Substitutions in a minibinder against FliW

The target was the flagellar assembly factor FliW from Halothermothrix orenii.

Target sequence: MGGSREVNMKLNTELYGELEFNTEDIIIFKTGLLGLPKYKKYLLLSCWDKSLPFYTLYSTEENDFYFILIKADEFFTDYKIKLTSADKKALNYSEGDIVQVFNIVNFADDIEDITVNLKGPLVINLSGNIGKQVVLDSDKYDLKYPLFKKFSQALK

Starting minibinder: MKKIKKLFEKLLGMDNSKFKGKKKVKFTEEEKEIILKLAAPLYENSEDGNSESVIVLLKLIKQ

In silico complex, binder last:
């Protein structure tokens, strides 16, 4: 096994206060996110109650630069993705690795305009802390899928 | 600013280990309504509505 890689690093955040982490906590997006190739190093932070499917992907490279994520398969039963061989290679996937899928929430002032990026999920191999934003090759996955679409008339 | 984003940040930033003296986070009635709307798709996607996510969210609106 790998020897200790513990290096106590600190990040001051508005949302969480001071975060202490180690090099092995950093998730590497080798090519970054779409439109953001310069930002490659992130922390994945869970909600205080880990049963809740809300997360933050927090940059270690720019102060207070983060994304709020959900797991869309908790919200939409039919949301299931299949990784290509190229995706698995990019994630350094090995049998038995823990791979999870996360989706960026796009916020807006009105509840009915809040959307989830279903077409470009963030796939993270948690066993190796390698992530990739995957562009799904199907027309049924929306970039801006409503999180609350059922309640538009009730919200008047 | 985006109040619903602020609500998500409030949920994400809650850490009982950082609140000595056991301070409870309070939600406004508007925030509770949004939390209920957030629980709805989780309930619809769960068998029998017994998901742990839904239970936790509903406890927050009962305070």
């Amino acid at each position: 096994m790998g020897g200790s890689r513990e290096v106590n690093m600190k990040l001051n955040t508005e949302l969480y206060g001071e975060l202490e982490f180690n090099t092995e906590d950093i998730i590497i997006f080798k090519t970054g996110l779409l439109g953001l190739p310069k930002y490659k190093k992130y922390l994945l932070l869970s909600c205080w109650d880990k049963s809740l499917p809300f997360y933050t992907l927090y940059s270690t490279e720019e102060n207070d630069f983060y994304f709020i994520l959900i797991k869309a398969d908790e919200f939409f039963t039919d949301y299931k993705i299949k990784l290509t061989s190229a995706d698995k290679k990019a994630l350094n996937y090995s049998e038995g690795d823990i791979v999870q899928v996360f989706n960026i929430v796009n916020f807006a002032d009105d509840i009915e305009d809040i959307t989830v990026n279903l077409k470009g999920p963030l796939v993270i191999n948690l066993s190796g802390n390698i992530g990739k934003q995957v562009v799904l090759d199907s027309d049924k996955y929306d970039l801006k899928y409503p999180l609350f679409k059922k309640f538009s008339q009730a919200l008047k | 600013m985006k109040k619903i984003k602020k609500l998500f940040e409030k949920l994400l930033g809650m850490d009982n280990s950082k609140f000595k003296g056991k301070k409870k986070v309070k939600f406004t009635e508007e925030e509770k309504e949004i939390i209920l709307k957030l629980a709805a798709p989780l309930y619809e996607n769960s068998e029998d509505g017994n998901s742990e996510s839904v239970i936790v969210l509903l406890k927050l609106i009962k305070q």

All structures and outcomes here were computed, not measured, so every verdict on binding comes from assessing a predicted complex.

1. P41I ranked better than the starting design and became the reference. In the binder's third helix, Pro41 had touched only the target's Phe75, whereas isoleucine also reached Phe148 and Phe151. A larger hydrophobic side chain probably filled this aromatic patch more fully, and removing a proline may also have steadied the helix.

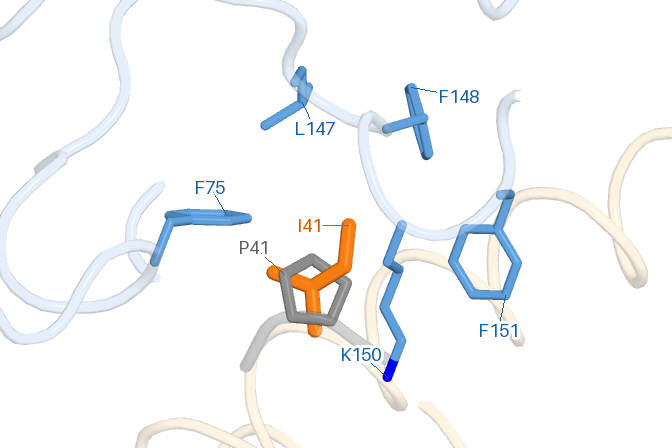
P41I with the target's Phe75, Phe148 and Phe151, showing the old side chain in gray, the new one in orange and target residues in blue. The close-ups each come from a single predicted structure, whose polar contacts are dashed; the description keeps to bonds found in a majority of the models.

2. E44D/V56I left computed binding about level, and the reference stayed. Asp44 in the third helix kept the salt bridge that glutamate had made with the target's Lys150. In the fourth helix, Ile56 lay against the same target residues as valine: Trp48, Asp49 and Leu52. Both substitutions conserved the chemistry and the partners.

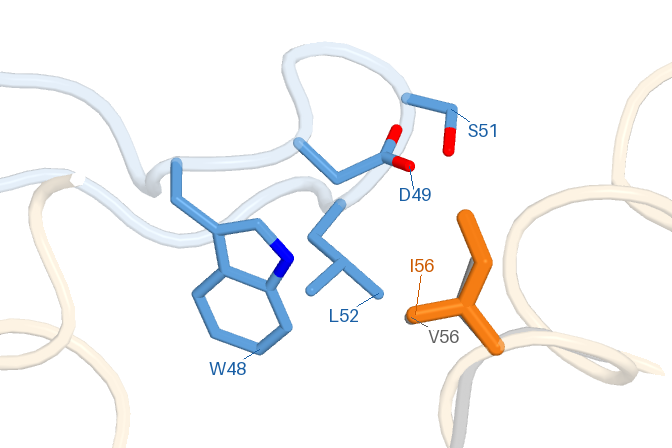
V56I beside the target's Trp48, Asp49 and Leu52.

3. K2M/L42F/E44R/L60T was predicted to be severely damaging and was dropped. The variant could not be placed reliably on the target, so only the old contacts offered clues. Binder Leu42 had rested against the target's Pro53, Glu74 and Phe75, Leu60 had met Trp48, and Lys2 had grazed Asp109. Arg44 would have replaced a salt bridge to the target's Lys150 with a like charge, a plausible liability, though no substitution was isolated.

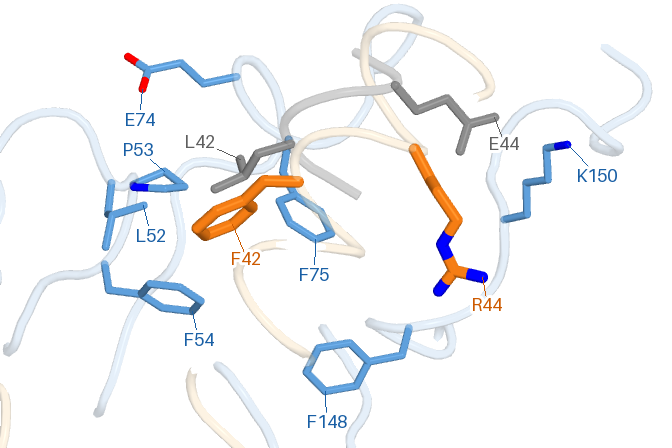
L42F and E44R with the target's Pro53, Glu74, Phe75 and Lys150.

4. N45M sent computed binding sharply down and was not kept. Asn45, in the third helix, had hydrogen-bonded to the backbone of the target's Phe75 and Thr77 and to the Thr77 side chain. Methionine offered only nonpolar contact with Phe75 and Phe148, and contacts shifted as far away as the binder's first helix. The amide probably anchored this part of the binder in a way that hydrophobic bulk could not.

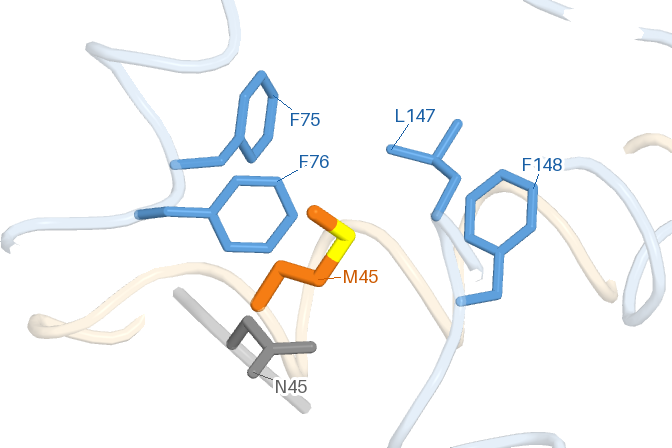
N45M near the target's Phe75, Phe76 and Phe148, with the old binder overlaid on the new pose.

5. M14F/D15L ranked far worse, leaving the reference unchanged. Both positions lay in the loop after the first helix, where Met14 had leaned on the target's Trp48 and Asp15 had only brushed it. The variant yielded no dependable bound structure. More hydrophobic residues might have distorted the loop, but the contacts did not establish a cause.

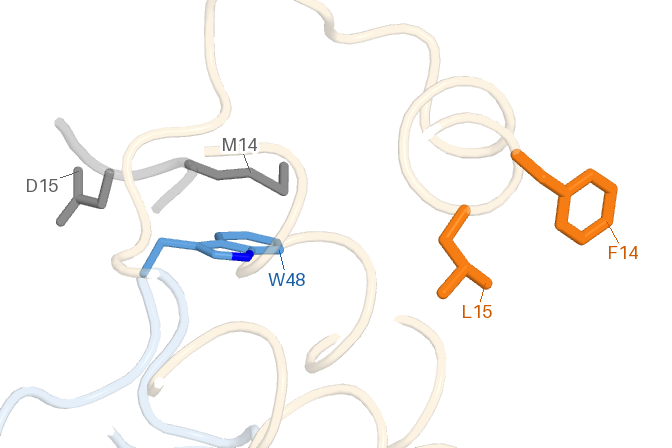
M14F and D15L by the target's Trp48, with the variant overlaid on the earlier design's pose.

6. L12K had a strongly negative predicted effect and was discarded. Leu12, in the first helix, had nestled among the target's Cys47, Phe54, Tyr55 and Ile68. With lysine, the binder had no trustworthy placement. The likely reason was the cost of stripping water from a charged group to bury it in a largely nonpolar pocket.

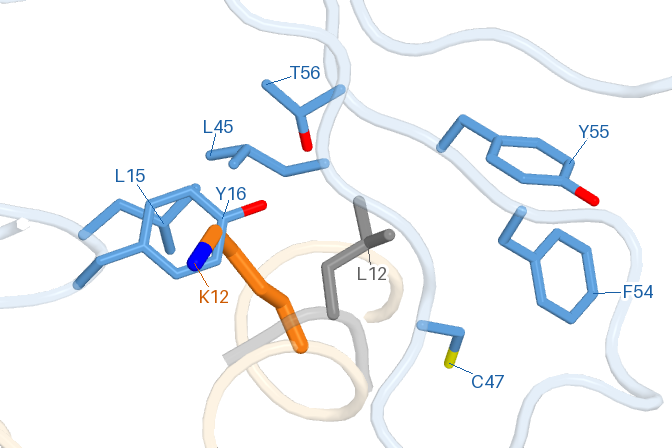
L12K among the target's Cys47, Phe54 and Tyr55, with the variant superimposed on the earlier design's pose.

7. F19Y/A40S/I41L/L42A lowered computed binding and was set aside. Binder position 19 had no consistent target partner either way, and position 40 stayed at the fringe of the target's Phe151. Leu41 kept isoleucine's aromatic partners and added the target's Lys150, but Ala42 retained only Phe75, losing Pro53 and Glu74. Shrinking position 42 was the most visible suspect, although the other substitutions could have contributed.

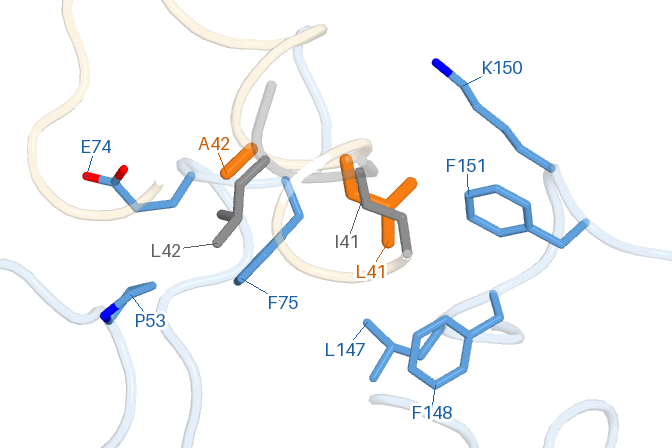
I41L and L42A with the target's Pro53, Glu74, Phe75, Phe148, Lys150 and Phe151.

8. E44D alone was predicted to be tolerated, ranking about the same, and glutamate was retained. This time the shorter aspartate made only marginal contact with the target's Lys150. Losing the salt bridge without a clear penalty suggested that it contributed little, as is common for ion pairs exposed to water.

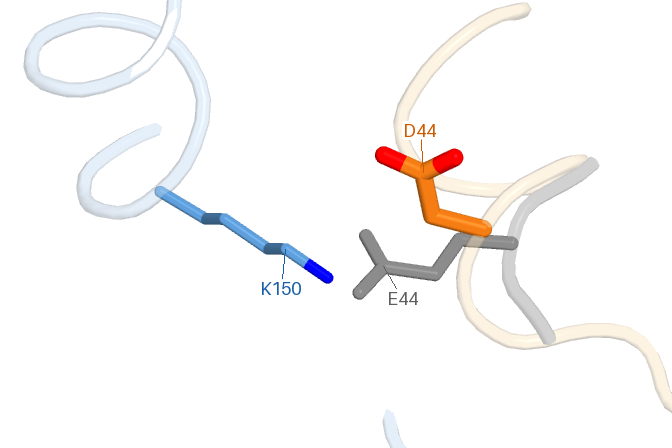
E44D next to the target's Lys150.

9. K22M/I34W ranked far below the reference and was not carried forward. Lys22 sat in a binder loop with no lasting target contact, while Ile34 in the third helix had touched the target's Phe148. No reliable complex emerged. Tryptophan may have been too bulky for that space, but an effect of Met22 could not be excluded.

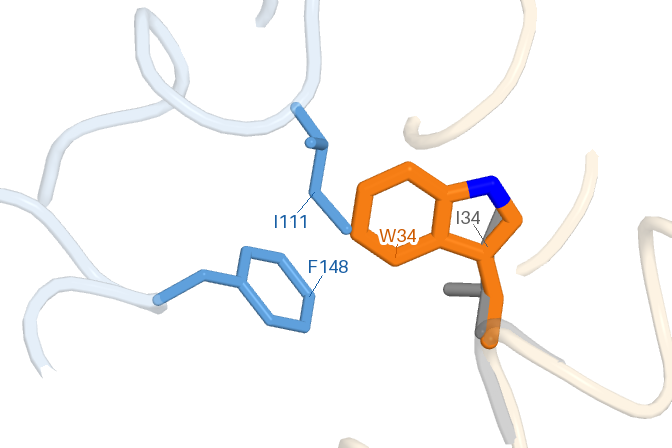
I34W near the target's Ile111 and Phe148, with the variant overlaid on the earlier design's pose.

10. For I4T/D15E/K18R/K22R the predicted effect was negative, and the reference held. Ile4 in the first helix had contacted the target's Ile111 and Ile114. Threonine gave up Ile111 and gained a hydrogen bond to the Ala108 backbone. The other substitutions conserved charge and had little or no target contact. Binder Lys37 and Ile41 also lost the target's Phe151. A polar residue may have suited this hydrophobic patch less well, though I4T was not isolated.

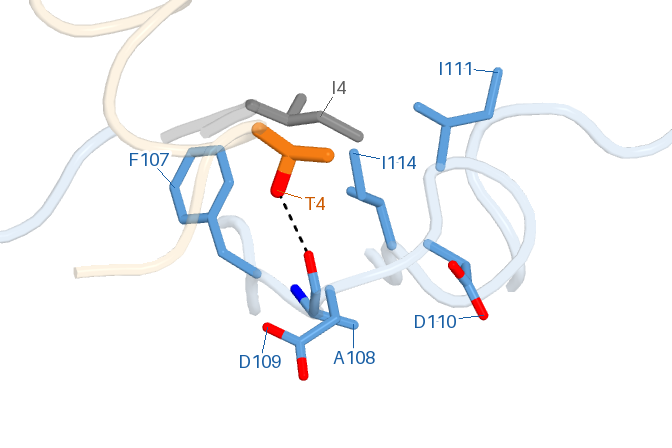
I4T with the target's Ala108, Ile111 and Ile114.

11. F8Y/L12I ranked worse and was left behind. Tyr8 kept phenylalanine's contacts with the target's Phe54, Ile68 and Phe107, adding Leu15 and hydrogen bonds to Thr56 and the Tyr55 backbone. Ile12 lost the target's Phe54, Tyr55 and Ile68, moving toward Leu15 and Tyr16 and forming a backbone hydrogen bond with Trp48. Binder Ile4 and Lys5 lost contacts too. The new hydrogen bonds apparently did not make up for a less snug first helix.

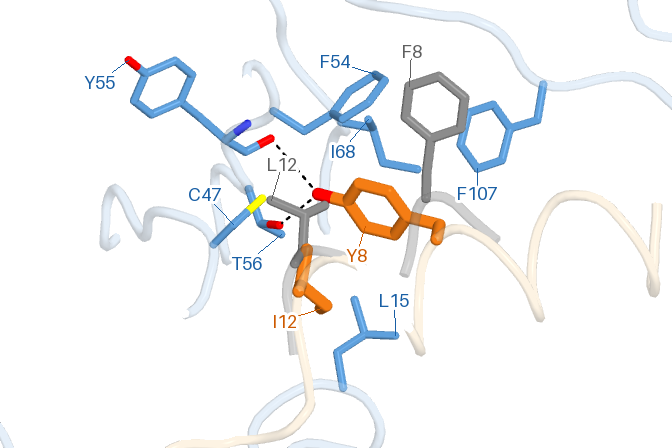
F8Y and L12I with the target's Leu15, Cys47, Phe54, Tyr55, Thr56, Ile68 and Phe107.

12. Computed binding went down with K2S/L42R, so neither substitution was adopted here. Ser2, at the binder's N-terminus, gained a hydrogen bond to the backbone of the target's Ala108. Arg42 bonded to the backbone of the target's Glu74 but lost leucine's contacts with Pro53 and Phe75, and binder Leu60 left Trp48. As with alanine at position 42, lost nonpolar contact was a plausible explanation.

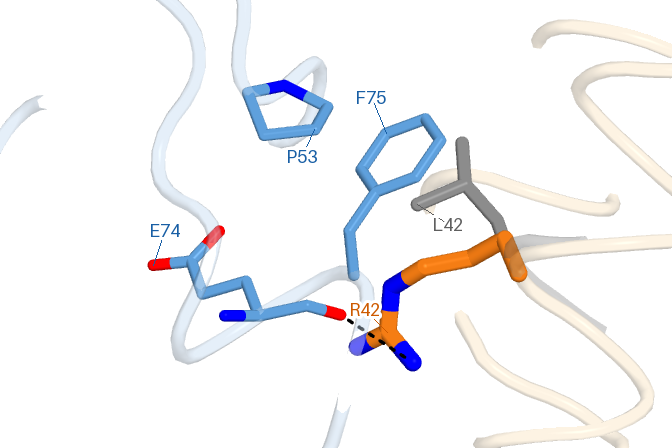
L42R against the target's Pro53, Glu74 and Phe75.

13. N16E made no clear difference to the ranking and did not displace the reference. Asn16, in the second helix, had touched the target's Tyr16, whereas glutamate merely skimmed Trp48. The original contact seemed dispensable.

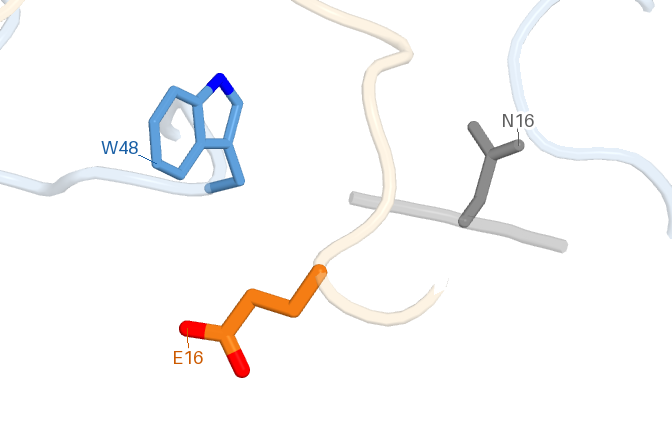
N16E near the target's Trp48, with the old binder overlaid on the new pose.

14. K2S/L11I/G13V/N16E was predicted to be advantageous and became the new reference. Ser2 again bonded to the backbone of the target's Ala108, and Ile11 traded a backbone hydrogen bond to Trp48 for nonpolar contact with it. Gly13 had hardly reached the target's Tyr16, but valine lay against both Leu15 and Tyr16. Binder Glu16 remained peripheral, and Leu12 lost the target's Cys47. Since N16E alone had been neutral, added hydrophobic coverage from the first helix was an appealing explanation, though the credit could not be divided.

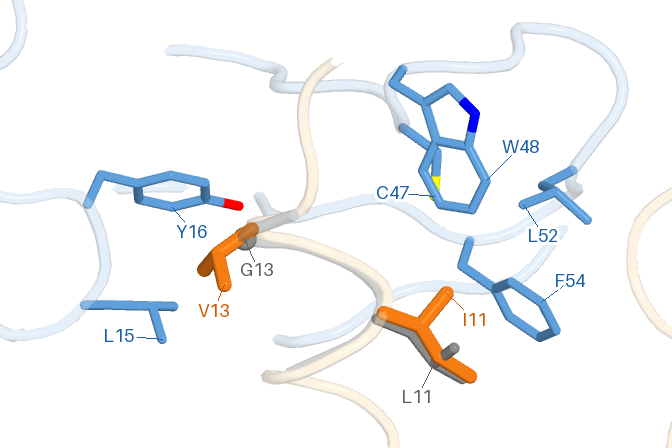
L11I and G13V with the target's Leu15, Tyr16 and Trp48.

15. With K18E/V56I computed binding went up, and this variant took over as the reference. Position 18, in the second helix, had no persistent target contact before or after. Ile56 kept the target's Asp49 and Leu52 but lost Trp48. Nearby, binder Glu16 replaced Met14 against Trp48, Phe19 reached Asp49, and Leu12 regained Cys47. V56I had been part of a neutral pair earlier, so the gain may have come from the charge reversal or the new background, perhaps through resettling of the second helix.

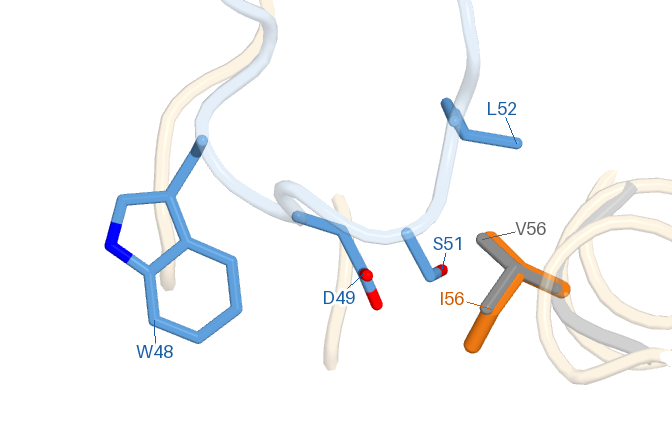
V56I with the target's Trp48, Asp49, Ser51 and Leu52.

16. E9S was predicted to be highly damaging and was rejected. Glu9 in the first helix had contacted the target's Leu15 and Ile68 and hydrogen-bonded to Tyr66. Serine kept Leu15 and the Tyr66 bond but lost Ile68, while binder Asn45 lost its bond to the Phe75 backbone. These modest changes did not fully explain so large a drop. Glutamate's length, charge or greater helix propensity may have mattered.

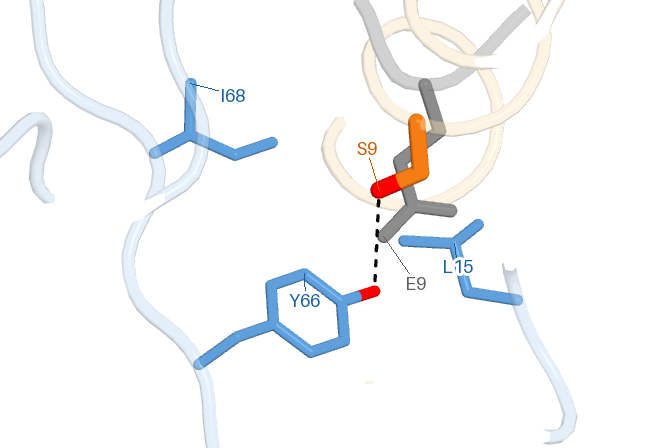
E9S with the target's Leu15, Tyr66 and Ile68.

17. S2Y/E16D/L42F/E52L ranked much worse, and the reference remained. Tyr2 lost the hydrogen bond to the target's Ala108, and Asp16 drew back from Trp48. Phe42 left the target's Glu74 and reached Phe54 and Ile70. Leu52 removed a like-charge approach to the target's Asp49, yet binder Phe19 and Lys20 lost contacts with that same loop. The larger ring at position 42 may have shifted the binder, but the blame could not be assigned.

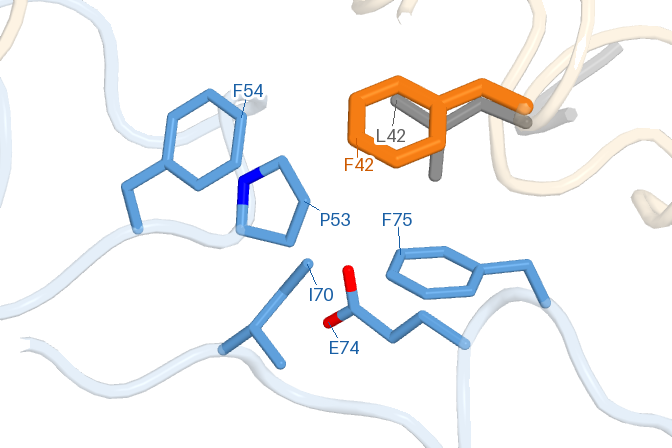
L42F among the target's Pro53, Phe54, Ile70, Glu74 and Phe75.

The best design overall was variant 15, carrying K2S/L11I/G13V/N16E/K18E/P41I/V56I. It ranked far better than the start, and its interface was predicted with confidence.

Final sequence: MSKIKKLFEKILVMDESEFKGKKKVKFTEEEKEIILKLAAILYENSEDGNSESVIILLKLIKQ

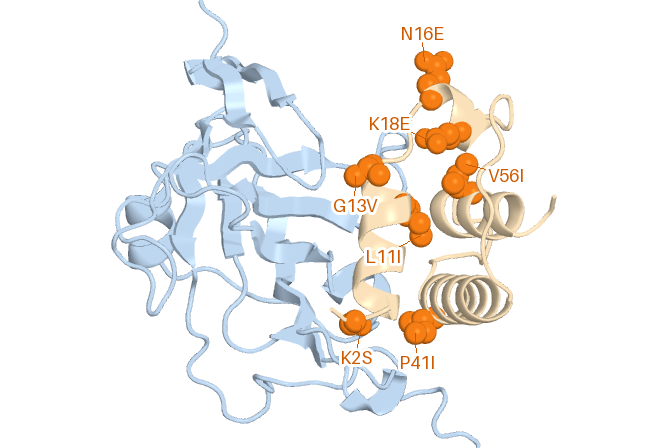
The whole final complex, with the target in pale blue, the binder in pale orange and side chains that differ from the start as orange spheres.

For this target, the predictions favored a close-fitting hydrophobic face on the binder's first helix: Ile4 against the target's Ile111 and Ile114, Phe8 against Phe54, Ile68 and Phe107, and Leu12 in the pocket by Cys47 and Tyr55. They also favored glutamate over serine at binder position 9, beside the target's Tyr66. Val13, covering the target's Leu15 and Tyr16, and Ser2, bonding to Ala108, belonged to a favorable combination.

On the third helix, the predictions favored isoleucine over proline at position 41, facing the target's Phe75, Phe148 and Phe151, and asparagine at 45 for hydrogen bonds around Thr77. Medium-sized aliphatic residues looked safest at binder positions 34 and 42, and every variant that replaced Leu42 ranked lower, although always with other substitutions present. Binder Phe19, Ile56 and Leu57 covered the target's loop from Trp48 to Leu52, while positions 16 and 44 tolerated the polar swaps tried singly.

The clearest things to avoid were a buried charge at binder position 12, a nonpolar replacement for Asn45 and shortening Glu9 to serine. More tentatively, the predictions disfavored large aromatics at 14, 34 and 42, and trading hydrophobic fit for extra hydrogen bonds.